The target was the bacterial type-2 restriction enzyme PaeR7I: MNGFCRLISELLRANGFTDEHIHIEQKLELPGYFRPTKRWDMVVVFEGRLVAALEFKSMAGSFGNNFNNRAEEAIGTGADMRLALKKGAMGKGAKPWIGWLMLLEDSVESTRTASVKEPHFPVMRDFQQQSIAGRFAVLFRKLVEERYFDSTALLMCTRTAGQTGLYTEPHQDLAMKPFLTSLANHLQQFRRY

The starting design was a 63-residue minibinder: MKKELSLDEVAEIMLDILLPFIKRQIKRSSGSKSKKEKEKKKKKIMKKLKKAFLEFLRNFFNS

The site centered on a hydrophobic surface formed by target Phe4, Leu7 and Leu11 in one helix, Met176 and Leu180 in another, and Leu101 and Leu103 in a strand. Around it lay the target's charged Arg6 and Glu10, a short helix beginning at Arg159, and a loop carrying Tyr167 and Glu169. The binder met this surface with an N-terminal loop and two helices. All structures and binding effects here are computed predictions, with no experimental measurement behind them.

Each candidate mutated the binder and was compared with the reference, the best design so far.

The first candidate changed leucine 5 to lysine and isoleucine 26 to valine, and the modelled interaction got stronger. In the N-terminal loop, Lys5 kept the leucine's backbone hydrogen bond to target Tyr167 and its packing against Tyr167 and Glu169, while adding a salt bridge to Glu169. Lysine can do both because its charge sits on a long hydrocarbon stem. Position 26 made no lasting contact either way, so the bridge was the likelier cause. Both mutations entered the reference.

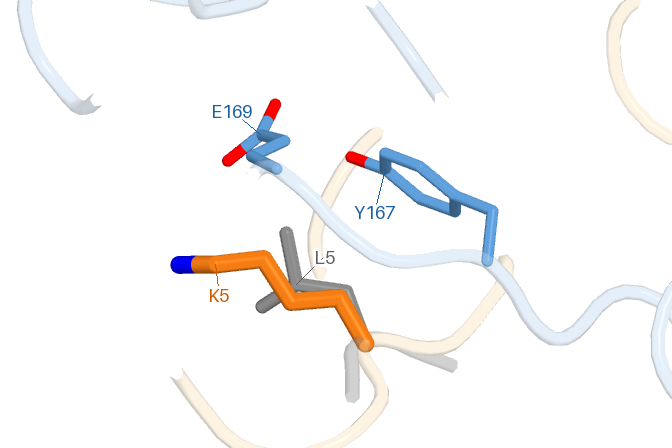
Leucine 5 to lysine beside target Tyr167 and Glu169, with the old side chain gray, the new one orange and target residues blue. Each close-up shows one of several predicted models, with close polar atoms joined by dashes; only those that persist from model to model count as bonds in the text.

Phenylalanine 21 to glutamine with phenylalanine 60 to aspartate was predicted to be harmful. In the first helix, Gln21 gained a hydrogen bond to target Asn15 but lost contact with Arg191. In the second, Phe60 had nestled among target Ser58, Met59, Ala60, Leu103, Glu105 and Cys157, whereas Asp60 reached only Leu103. A short, charged side chain probably filled this pocket poorly.

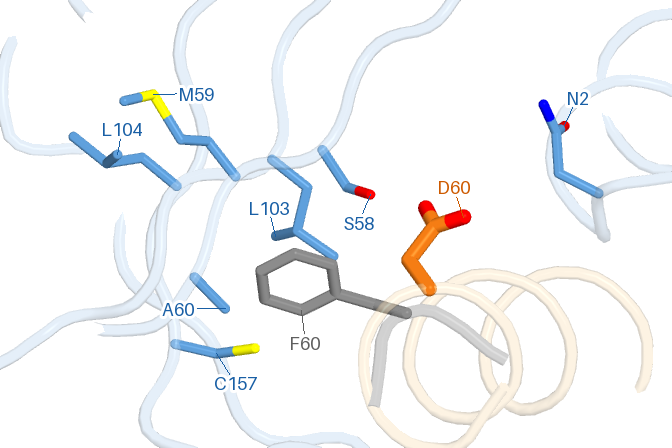
Phenylalanine 60 to aspartate, with target residues including Ser58, Met59, Leu103 and Cys157.

Leucine 57 to valine and phenylalanine 61 to methionine together underperformed badly in silico, leaving no reliable binding arrangement. Leu57 had rested against target Leu103, Gly162 and Gly165, and Phe61 against Glu105 and Cys157 through Arg159. Valine is shorter than leucine and less suited to a helix, which may have mattered, but the two effects could not be separated.

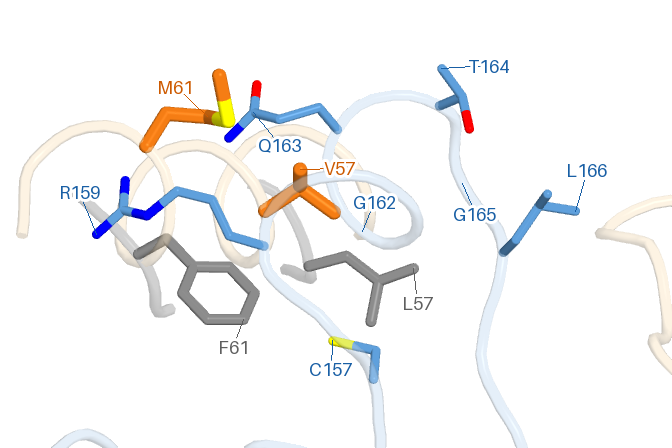
Leucine 57 to valine and phenylalanine 61 to methionine, overlaid on the reference's pose near target Cys157, Arg159, Gly162 and Gly165.

The next candidate combined lysine 2 to glutamine, lysine 5 to tyrosine and isoleucine 13 to glycine. It was strongly disfavored by the calculation, and its placement was uncertain. Lys2 had only grazed target Thr168, but the other losses looked costlier. Tyrosine could not replace the salt bridge to target Glu169, and glycine removed a side chain that had leaned on target Lys177, possibly loosening the first helix too.

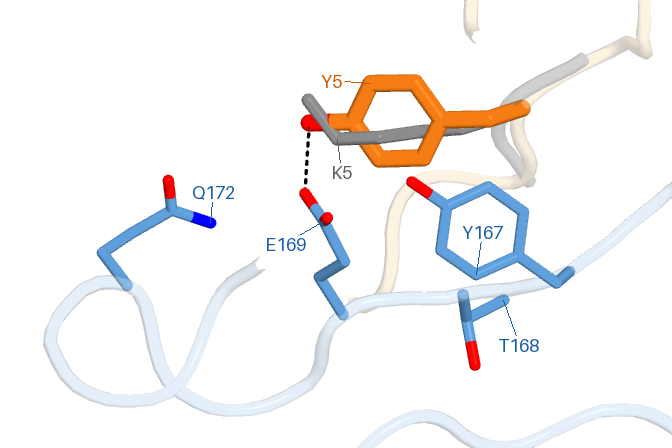
Lysine 5 to tyrosine, with target Tyr167, Thr168, Glu169 and Gln172.

Methionine 1 to glutamine with phenylalanine 56 to tryptophan was computed to be unfavorable. Position 1 lost only a faint touch on target Pro170. Trp56 kept the phenylalanine's contacts with target Gly3, Phe4, Leu101 and Leu103 and added Leu155. However, binder Phe53 lost Leu155, binder Ala52 lost target Arg6, and binder Leu7 lost its backbone hydrogen bond to target Gly165. The larger ring may have displaced its neighbors.

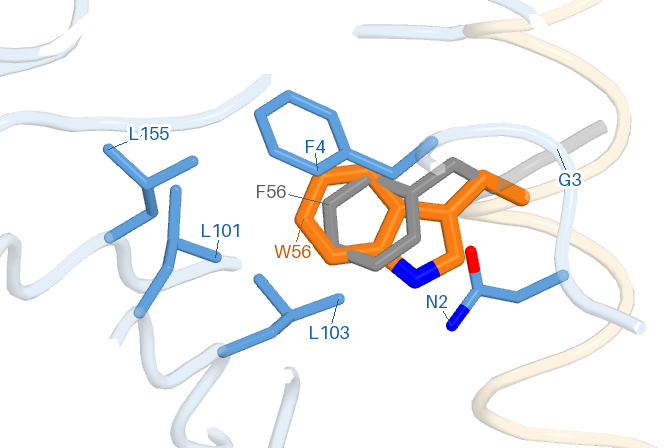
Phenylalanine 56 to tryptophan among target Gly3, Phe4, Leu101, Leu103 and Leu155.

With lysine 2 to glutamate, arginine 24 to lysine and alanine 52 to valine, the modelled interaction got weaker and the binder's position became doubtful. Lys2 had been marginal, and position 24 stayed positive where it had faced target Arg191. Ala52 had touched target Arg6 and Leu7, and valine's branching close to the backbone might have been awkward there. The contacts did not settle the cause.

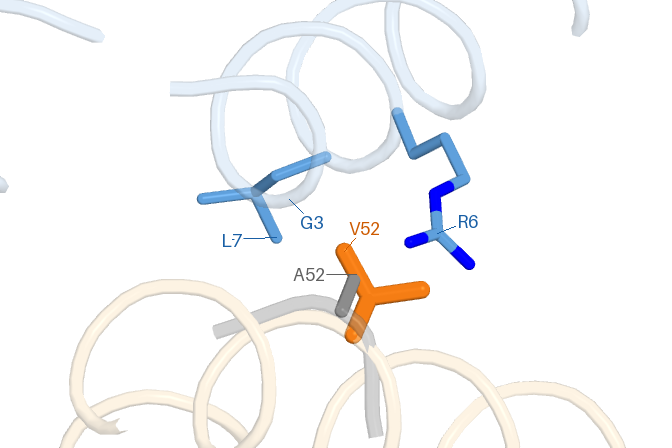
Alanine 52 to valine beside target Gly3, Arg6 and Leu7.

Lysine 3 to glutamate, serine 6 to glycine and arginine 58 to tyrosine were predicted to be harmless together, but brought no gain and were not kept. Positions 3 and 6 still only brushed the target loop around Tyr167. Tyr58 lay against target Gln163 without the arginine's hydrogen bond to that backbone. Binder Leu7 lost its bond to target Gly165, while binder Leu54 gained contact with target Thr164, perhaps in compensation.

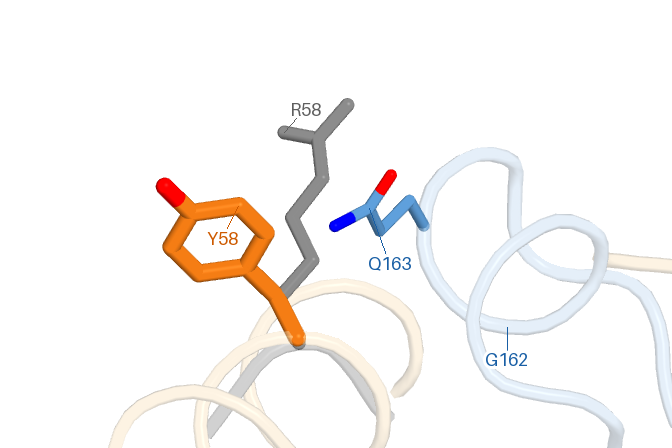
Arginine 58 to tyrosine, with target Gly162 and Gln163.

Pairing arginine 58 to tyrosine with phenylalanine 61 to tyrosine was computed to be highly unfavorable, and no trustworthy complex emerged. Since Tyr58 had just been tolerated in other company, suspicion fell on Tyr61. The phenylalanine had sat against target Glu105, Cys157, Thr158 and Arg159, where an added hydroxyl may have found neither room nor a partner.

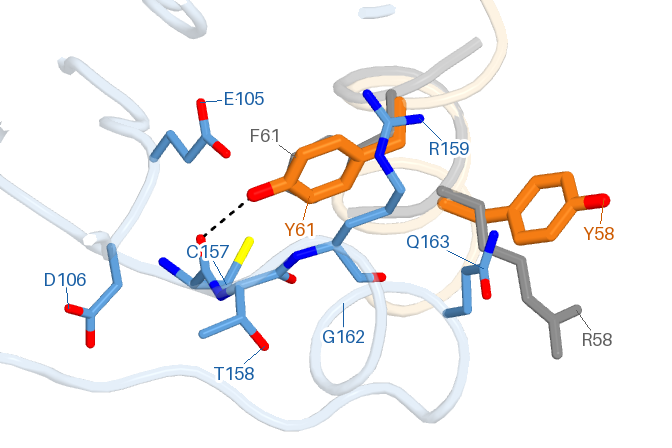
Phenylalanine 61 to tyrosine and arginine 58 to tyrosine near target Glu105, Cys157, Arg159 and Gln163.

A candidate carrying methionine 14 to leucine and phenylalanine 21 to leucine underperformed in silico. Leu14 still met target Leu7 and Leu180 but lost Leu11, and Leu21 kept target Ala14 and Asn15 but lost Arg191. Both replacements were hydrophobic yet shorter, so reach probably mattered along the first helix. A new contact between binder Leu54 and target Thr164 did not make up the difference.

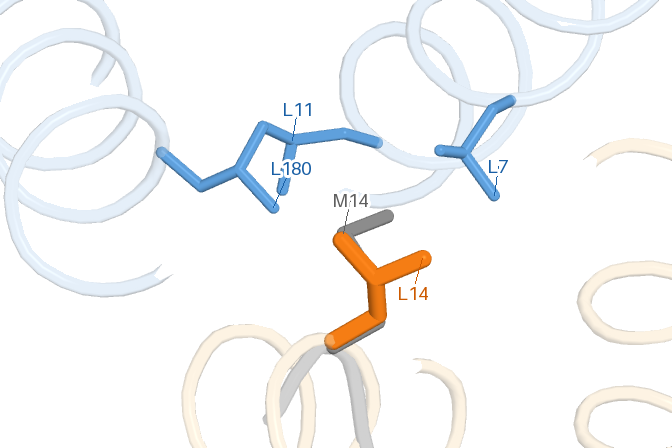
Methionine 14 to leucine among target Leu7, Leu11 and Leu180.

The calculation disfavored phenylalanine 56 to tryptophan combined with phenylalanine 60 to leucine. Trp56 again reached target Leu155, while binder Ala52 came away from target Arg6 and Leu7. Leu60 held more of its pocket than aspartate had, but still gave up target Glu105 and Cys157. Crowding at one position and underfilling at the other were both plausible.

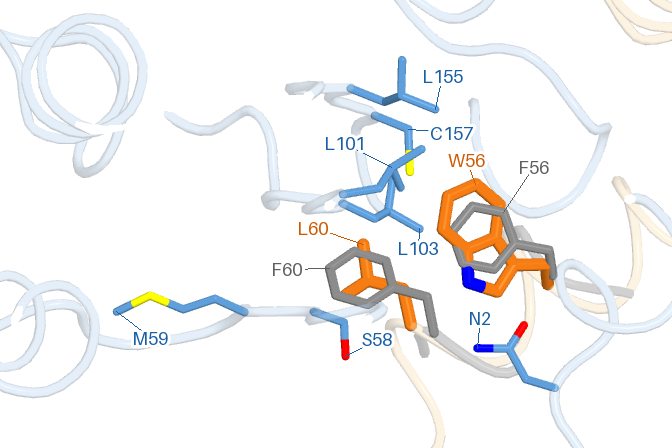
Phenylalanine 60 to leucine and phenylalanine 56 to tryptophan, with target Ser58, Met59, Leu103, Leu155 and Cys157.

Glutamate 55 to arginine alongside phenylalanine 56 to tryptophan was predicted to be harmful, with no dependable fit to the target. Glu55 had touched target Gly3 and formed a salt bridge with Arg6, so reversing its charge probably traded attraction for repulsion. Trp56 had by then appeared in three weaker candidates, though never alone.

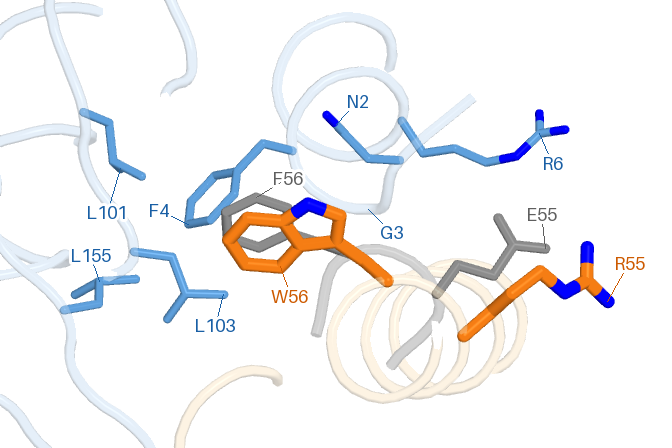
Glutamate 55 to arginine and phenylalanine 56 to tryptophan near target Gly3, Phe4, Arg6 and Leu103.

Methionine 1 to serine, isoleucine 17 to phenylalanine and alanine 52 to tyrosine together outperformed the reference by a wide margin in silico. Ile17 had touched only target Leu180, whereas Phe17 also covered Leu11, Thr181 and Ala184. Tyr52 kept target Arg6 and Leu7 and extended to Glu10, a mixed surface suited to a ring with a polar tip. Ser1 made no persistent contact. The aromatics probably filled unused space, though their shares were unknown. All three mutations were carried forward.

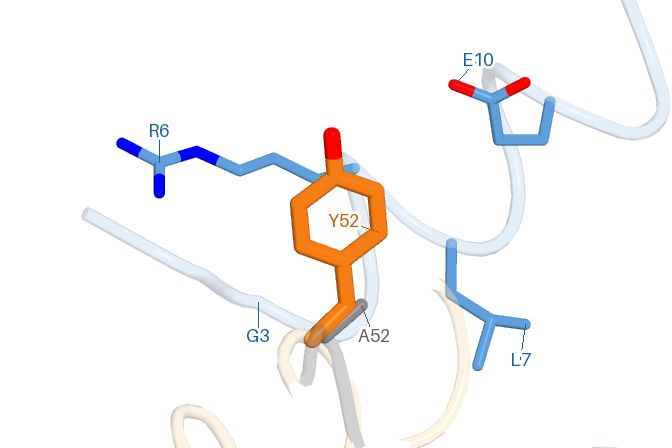
Alanine 52 to tyrosine, with target Gly3, Arg6, Leu7 and Glu10.

Serine 6 to glutamine with arginine 24 to leucine weakened the modelled interaction. Gln6 settled against target Tyr167, which serine had only skimmed. Leu24 removed a positive charge near target Arg191 and met Tyr193, and binder Leu54 picked up target Thr164. However, binder Lys5 lost its salt bridge to target Glu169, which may have outweighed these apparent gains.

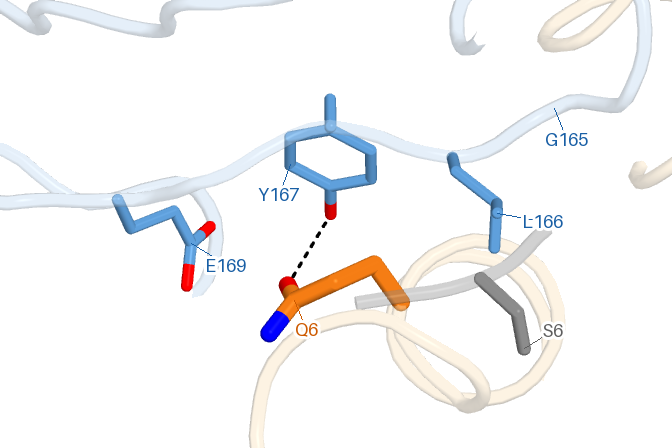
Serine 6 to glutamine beside target Gly165, Leu166, Tyr167 and Glu169.

Phenylalanine 21 to leucine with lysine 48 to glycine was computed to be unfavorable. Leu21 scarcely reached target Ala14, where the ring had rested, and binder Leu18 lost target Leu11. Gly48 gave up the lysine's packing and salt bridge with target Glu10, and its flexibility may also have unsettled the second helix.

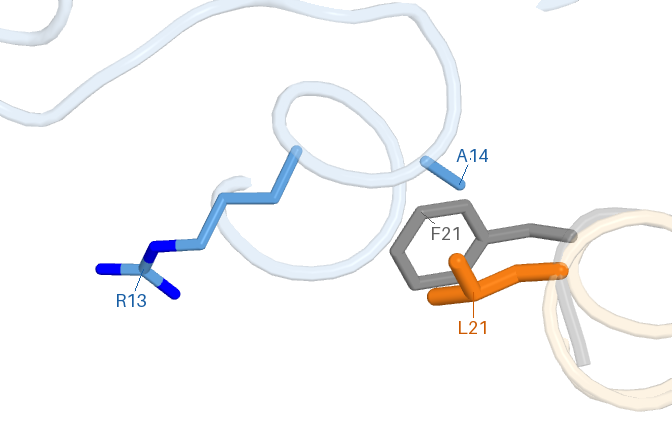
Phenylalanine 21 to leucine near target Arg13 and Ala14.

Serine 30 to phenylalanine with phenylalanine 61 to alanine was predicted to be helpful. Position 30 stayed clear of the target. Ala61 gave up the ring's contacts with target Ala60, Glu105, Cys157 and Thr158, but lay against Arg159, Gly162 and Gln163 and hydrogen-bonded to Arg159 through the backbone. Binder Asn62 gained a hydrogen bond to target Gln163, and binder Ser63 a backbone bond to Arg159. Alanine seemingly let the binder's tail approach more closely, which the bulkier methionine and tyrosine might not have allowed. Both mutations were kept.

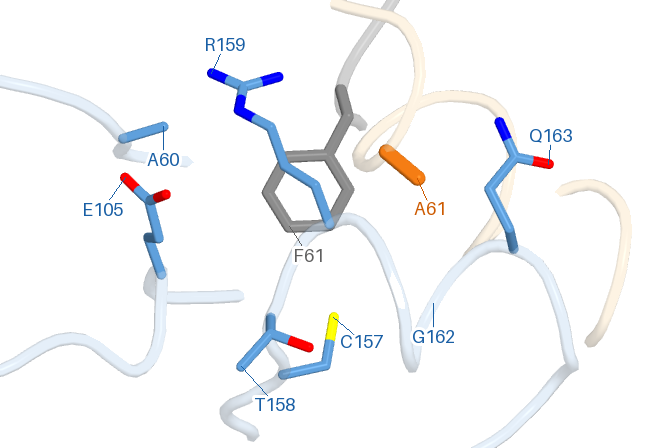
Phenylalanine 61 to alanine, with target residues including Glu105, Cys157, Arg159, Gly162 and Gln163.

That candidate was the best overall and was predicted to bind far better than the start, with a confidently modelled interface. It carried Ser1, Lys5, Phe17, Val26, Phe30, Tyr52 and Ala61: SKKEKSLDEVAEIMLDFLLPFIKRQVKRSFGSKSKKEKEKKKKKIMKKLKKYFLEFLRNFANS

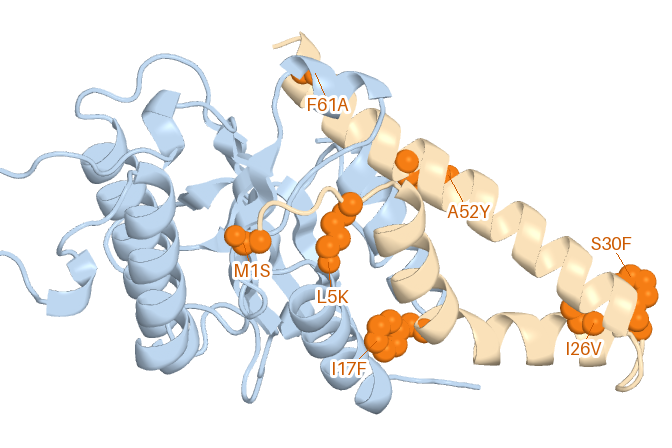
The final complex, with the target pale blue, the binder pale orange and side chains that differ from the start shown as orange spheres.

Since every candidate bundled mutations, preferences at single positions remained inferences. The predictions favored a well-fitted hydrophobic core, with binder Met14 and Phe17 over target Leu11 and Leu180, Phe21 on target Ala14, and Tyr52 across target Arg6, Leu7 and Glu10. Binder Phe53, Phe56, Leu57 and Phe60 continued that core over target Phe4, Leu103 and Cys157. At the rim, the predictions favored complementary charges: binder Lys5 for target Glu169, Lys48 for Glu10 and Glu55 for Arg6. They also favored backbone pairing with target Gly165 and Tyr167, and a small residue at binder position 61 with the tail hydrogen-bonded to target Arg159 and Gln163. On the binder, they argued against shortening residues 14, 21, 57 or 60, placing glycine at 13 or 48, reversing the charge at 55, and using tryptophan at 56 or tyrosine at 61.